# Nanobody variants against a CARD domain-containing protein

The target is a CARD domain-containing protein from Aquificota, possibly a single domain of it.

Target sequence: MLRDENLKALAREKFHHFKTLEKKHQELDDIIDKMEKKRVLTPQEEVELEKLKKERLRLRDEMLLLMKKAKEESEK

Starting nanobody, numbered sequentially along the chain: QLQLVESGGGLVQAGGSMRLSCAASGTGTIASMGWHRQAPGKQRELVAKIVYSFPKYDDSVKGRFTISRDNTKNTVYLQMNSLKVEDTAVYYCAAANRPGEPFPYWGQGTQVTVSS

Modelled complex:
Amino acid sequence: MLRDENLKALAREKFHHFKTLEKKHQELDDIIDKMEKKRVLTPQEEVELEKLKKERLRLRDEMLLLMKKAKEESEK
Amino acid sequence: QLQLVESGGGLVQAGGSMRLSCAASGTGTIASMGWHRQAPGKQRELVAKIVYSFPKYDDSVKGRFTISRDNTKNTVYLQMNSLKVEDTAVYYCAAANRPGEPFPYWGQGTQVTVSS
């Protein structure tokens, strides 16, 4: 669902904050990608990585909810 | 709610160094802190931010500026080296409770002036 570019475009049109969620999600993705490419993480970095993944999941769920709402509104 | 207080600004000659500090007071987890600057007649722009322990820099300051934080004091620092006249601006501290959020909390700003 999050890969559906047509549905994302619809959600951007119907919900102004959808673009903000996309930007936040991309920023977290970039940080997580950099951390996962490191050979060794400290124990503190491991905790921080898990917190970042949790927030990314929260953002993903919020985006999917808005995409579902956008689809339902377009089918009325 | 968070209150942010900047300190350390002032006048410095080009090529010099300066360190800014920003102390946060209040409750709640602070996931992100950062520095923005606004020169006269220009838009406020991101200089550097730190999400947990992970810094990100604007390209114009990369290699010259270092952001760091002391979580025991809820304080963020900006070490500015090799300063240029173009770095002259009001520097604002900002903070957020979640990573990736726009910064809802801002300080009053501190003037940094770099003379040639």

All structures and binding outcomes here are computer predictions, and none has been measured.

## CDR2 and the surface from target Ile31 to Leu52

The first design, S53Y in CDR2, scores far below the starting nanobody. Ser53 donates a hydrogen bond to target Glu48, whereas with tyrosine the nanobody cannot be placed reliably on the target. A ring is probably too large for this part of the loop.

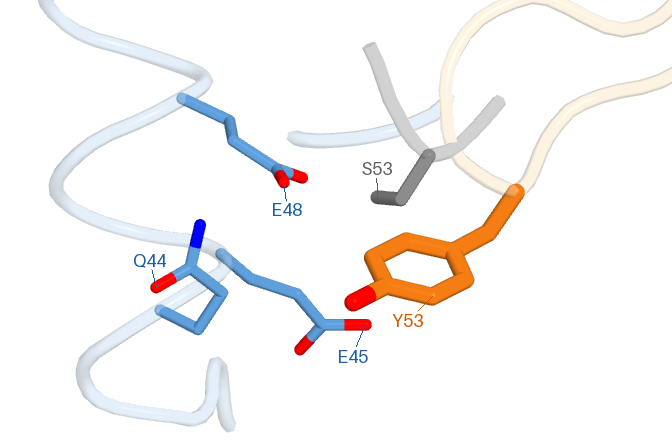
S53Y near target Gln44, Glu45 and Glu48, with the old side chain in gray, the new one in orange and target residues in blue. Each close-up shows one of several predicted models, with close polar atoms joined by dashes; the text follows the consensus of the predictions, so the two can differ.

Next door, Y52R is predicted to be very harmful. Tyr52 lies against target Glu48, Lys51 and Leu52, and the arginine variant has no convincing bound arrangement. Arginine could in principle pair with the glutamate, but it likely covers the leucine less well and brings positive charge near the lysine.

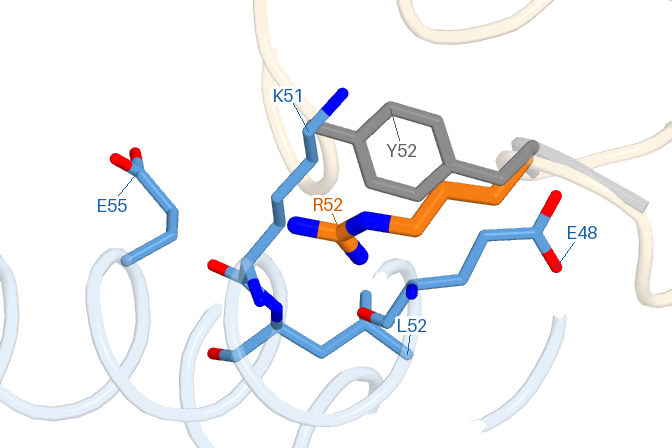
Y52R laid onto the earlier design's pose, with target Glu48, Lys51, Leu52 and Glu55.

With F54K, the nanobody is predicted to bind much more weakly. Phe54 touches target Ile31, Met35, Glu48 and Leu52, a largely hydrophobic patch. Lysine leaves the complex poorly defined, plausibly because burying a charge there is costly.

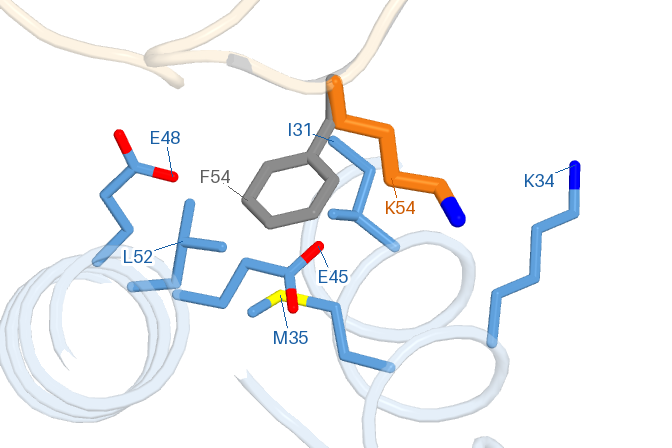
F54K overlaid on the earlier pose, with target residues including Ile31, Met35, Glu48 and Leu52.

S53G has a positive predicted effect and gives the new working design. Glycine loses the hydrogen bond to target Glu48 and makes no lasting contact itself, but the interface around it shifts. Binder Phe54 leaves target Glu48 and Leu52 and gains Lys34, while binder Tyr52 lets go of target Lys51. Binder Lys56 now rests against target Glu27, and binder Arg98 forms a salt bridge with target Glu55. Glycine's small size or backbone freedom may let the loops settle in a way that outweighs the lost bond.

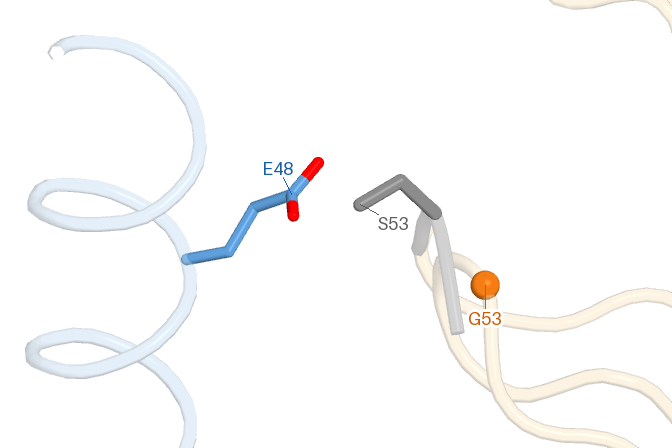
S53G beside target Glu48.

On this background, Y52W scores far below the working design. Tyr52 still contacts target Glu48 and Leu52, but tryptophan yields no dependable binding mode. Being aromatic is evidently not enough, and since arginine also fares badly, the site seems to suit the size and shape of tyrosine.

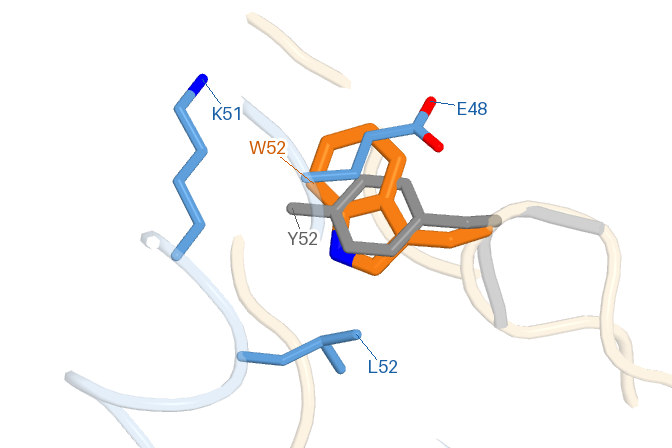
Y52W superposed on the earlier pose, with target Glu48, Lys51 and Leu52.

K56Y is predicted to be harmless, with no clear gain, so Lys56 stays. The lysine's salt bridge to target Glu27 gives way to a hydrogen bond with that residue's backbone, and the ring lies along target Glu27 and Ile31. Either the trade is even or this position contributes little.

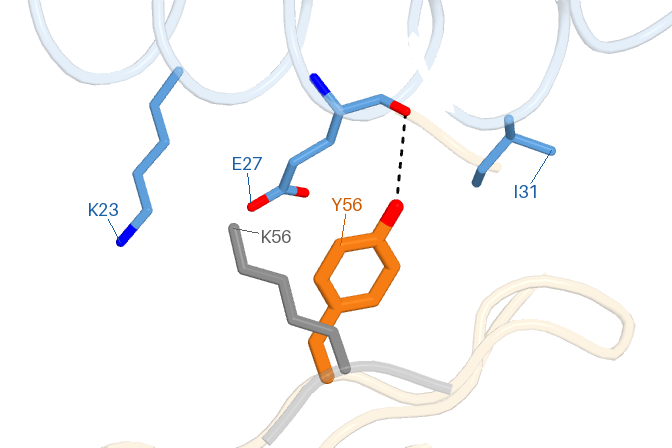
K56Y with target Lys23, Glu27 and Ile31.

## CDR3 and the surface around target Leu28 and Glu55

In CDR3, the predicted effect of R98Q is strongly negative. Arg98 runs alongside target Glu55 and Arg58, pairing with the glutamate despite the nearby positive charge. With glutamine the docking becomes uncertain, which suggests that a shorter, neutral side chain cannot replace that pairing.

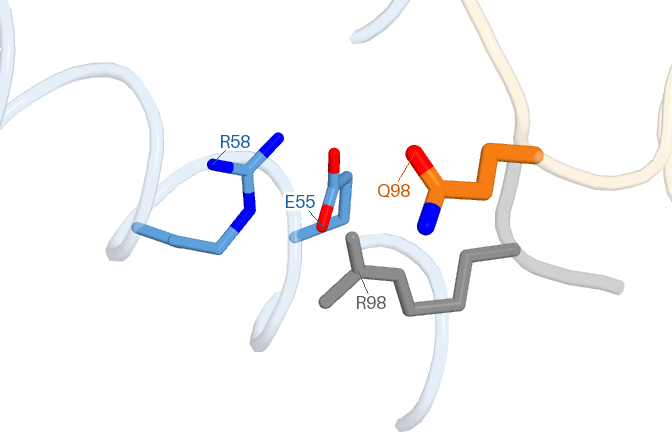
R98Q with target Glu55 and Arg58.

G100R is predicted to weaken binding greatly. Gly100 only grazes target Lys24, Leu28 and Glu55, and the arginine variant finds no reliable placement. A glycine with so little contact can still matter, perhaps because it allows a tight turn or a close approach.

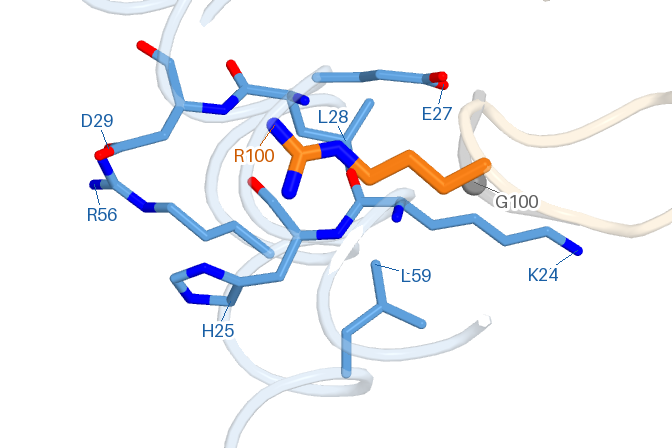
G100R laid onto the earlier pose, with target residues including Lys24, Glu27, Leu28 and Leu59.

P99F scores far below the working design. Pro99 sits against target Leu52 and Glu55, while phenylalanine gives no trustworthy complex. Proline probably supplies both a compact nonpolar surface and a backbone restraint that the larger ring cannot reproduce.

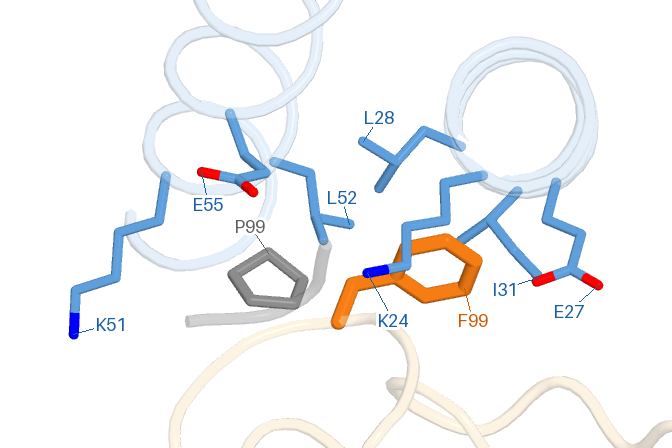
P99F among target residues including Leu28, Ile31, Leu52 and Glu55.

## The patch at target Met35 and the charged contacts

F54Y is predicted to bind more tightly and joins S53G in the working design. Tyrosine touches the same target residues as phenylalanine, Ile31, Lys34 and Met35, so the contacts do not explain the gain. One possibility is that the hydroxyl suits the polar rim of the patch while the ring keeps its hydrophobic centre covered.

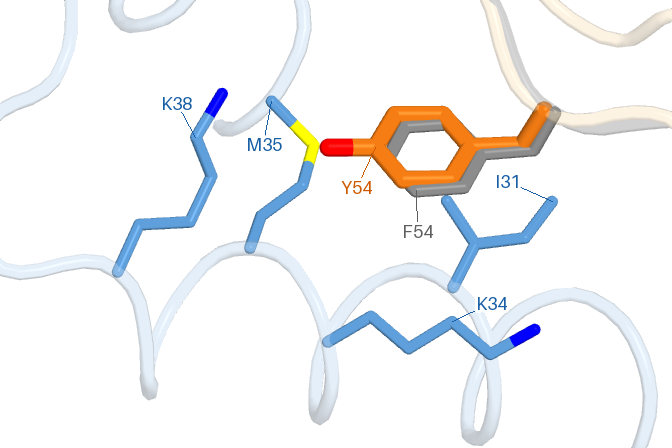
F54Y with target Ile31, Lys34, Met35 and Lys38.

K56S scores about level with the working design and is not kept. Serine gives up both the packing and the salt bridge with target Glu27 and makes no lasting contact in return. Taken with K56Y, this argues that position 56 adds little, however attractive its ion pair looks.

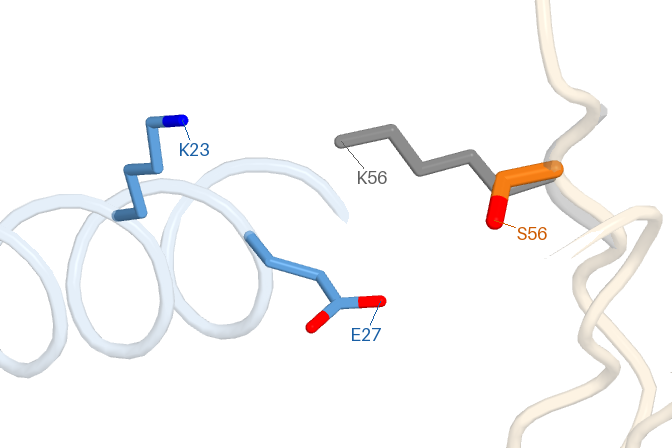
K56S with target Lys23 and Glu27.

The charge reversal R98E is predicted to be very harmful. Arg98 forms a salt bridge with target Glu55, whereas Glu98 holds no stable contact with the target. An acid might have paired with target Arg58, but the relationship with Glu55 appears to dominate.

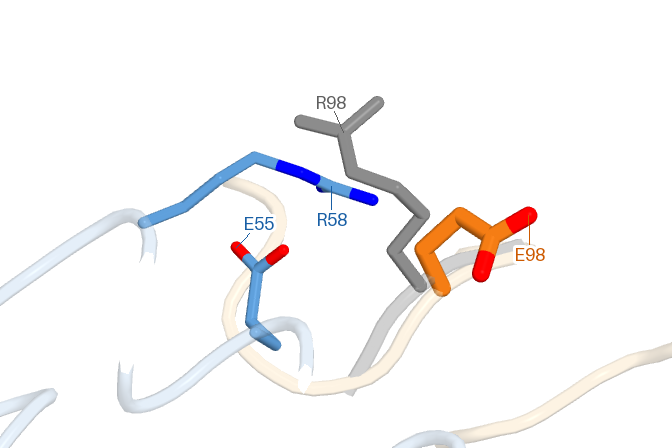
R98E with target Glu55 and Arg58.

## Across the loops, facing target Leu28, Ile31 and Leu52

T29S/V51I is predicted to be helpful, and both mutations enter the working design. In CDR1, residue 29 only brushes target Lys51, as either threonine or serine. In CDR2, Ile51 keeps the contact that valine makes with target Ile31. Its extra carbon may fill the space better, but neither mutation is tested alone, so the gain belongs to the pair.

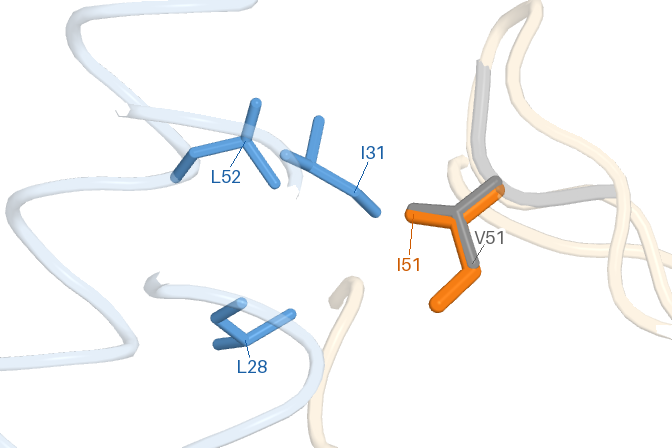
V51I with target Leu28, Ile31 and Leu52.

G100F/F103Y has a large negative predicted effect. Phe100 lies against target Lys24, Glu27 and Leu28, a much fuller contact than glycine makes, while binder residue 103 has no persistent contact in either form. Meanwhile, binder Arg98 loses its packing against target Glu55. The new ring may displace CDR3, although an effect of Tyr103 on the loop cannot be excluded.

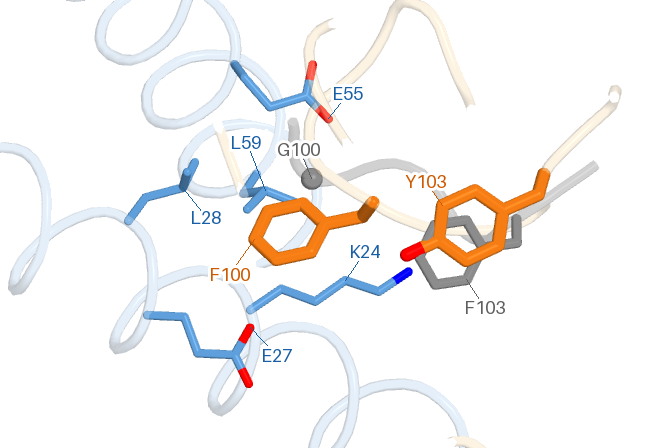
G100F/F103Y with target Lys24, Glu27, Leu28, Glu55 and Leu59.

I51Y/R98L scores far below the working design. Ile51 contacts target Ile31 and Arg98 engages target Glu55 and Arg58, but the double mutant has no well-defined position on the target. Losing the arginine could be enough, given the other substitutions there, and tyrosine may also crowd position 51.

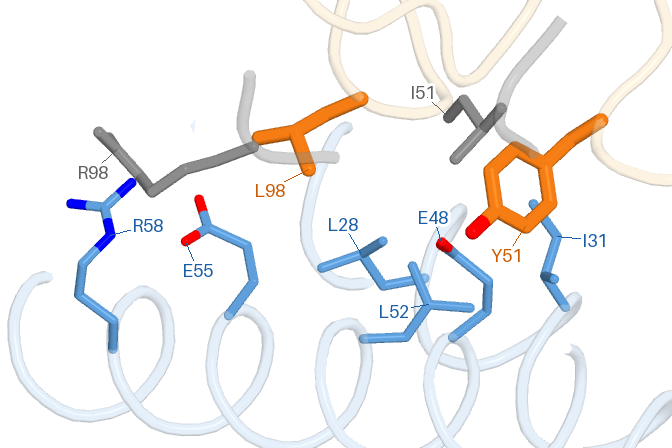
I51Y/R98L with target residues including Ile31, Leu52, Glu55 and Arg58.

The N97P/G100F design is predicted to bind much more weakly. Binder residue 97 makes no consistent target contact before or after. Phe100 again covers target Lys24, Glu27 and Leu28, and adds a backbone hydrogen bond to Lys24. However, target Glu55 loses its salt bridge to binder Arg98 and its packing with both Arg98 and Pro99. Proline may distort the loop, but both Phe100 designs suggest that new contacts here do not repay a looser hold on Glu55.

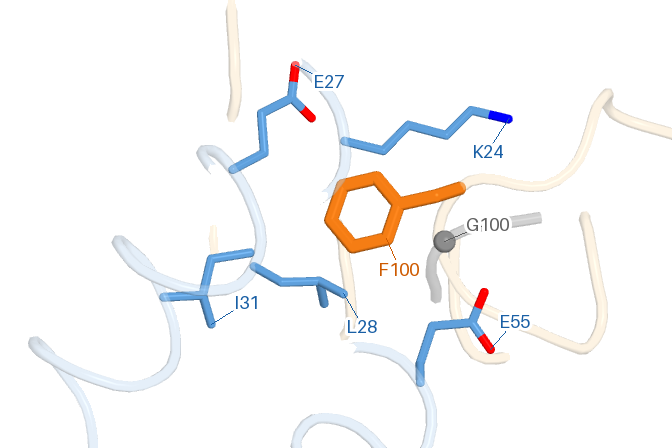
G100F with target Lys24, Glu27, Leu28, Ile31 and Glu55.

For R98Y/P99N, the predicted effect is strongly negative. Arg98 and Pro99 together cover target Leu52, Glu55 and Arg58, and without them no credible complex emerges. The pair removes a positive charge and a backbone restraint at once, and either loss could account for the result.

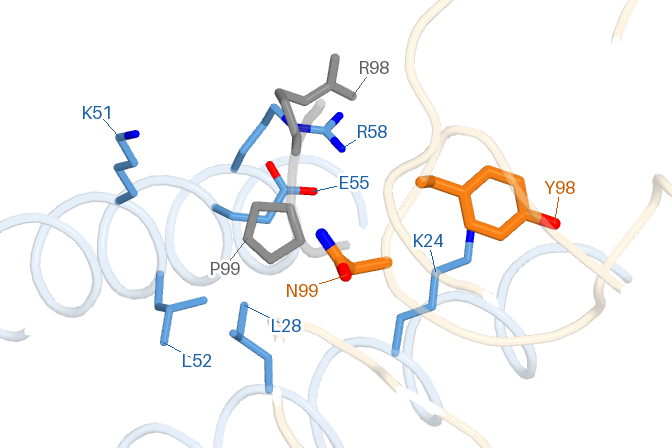
R98Y/P99N with target residues including Leu28, Leu52, Glu55 and Arg58.

## The interface as a whole

The best design is T29S/V51I/S53G/F54Y, which scores far above the start and has a confidently predicted interface.

Its sequence: QLQLVESGGGLVQAGGSMRLSCAASGTGSIASMGWHRQAPGKQRELVAKIIYGYPKYDDSVKGRFTISRDNTKNTVYLQMNSLKVEDTAVYYCAAANRPGEPFPYWGQGTQVTVSS

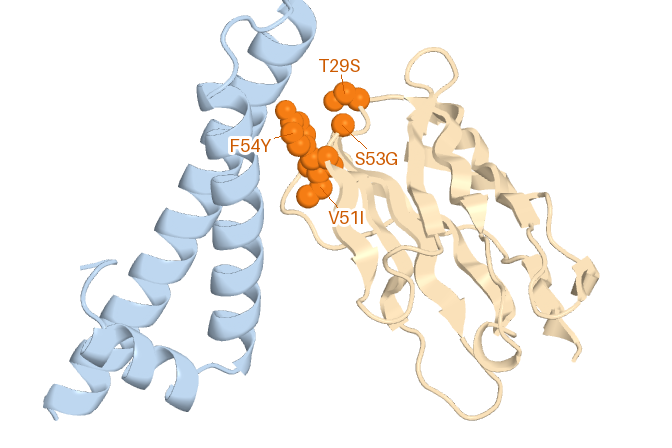
The whole final complex, with the target in pale blue, the binder in pale orange and side chains that differ from the start as orange spheres.

The predictions favor a binder that covers the hydrophobic face of the target's helices with closely fitted side chains. In CDR2, that means an aliphatic residue at 51 against target Ile31, with isoleucine favored in the company of Ser29. It also means tyrosine at 52 against target Glu48 and Leu52, and tyrosine at 54 against target Ile31, Lys34 and Met35. Between the two rings, glycine is the preferred residue of those tried.

In CDR3, the predictions favor arginine at 98 paired with target Glu55, proline at 99 against target Leu52 and Glu55, and glycine at 100. Binder Lys49 forms a salt bridge with target Glu27 in both the starting and best designs, though its importance is untested. Position 56 accepts lysine, tyrosine or serine about equally.

The changes to avoid, on these predictions, are positive charges in place of the CDR2 rings, tryptophan at 52, bulky side chains at 53, 99 or 100, and anything that loosens the hold of binder Arg98 on target Glu55, even when it adds contacts elsewhere.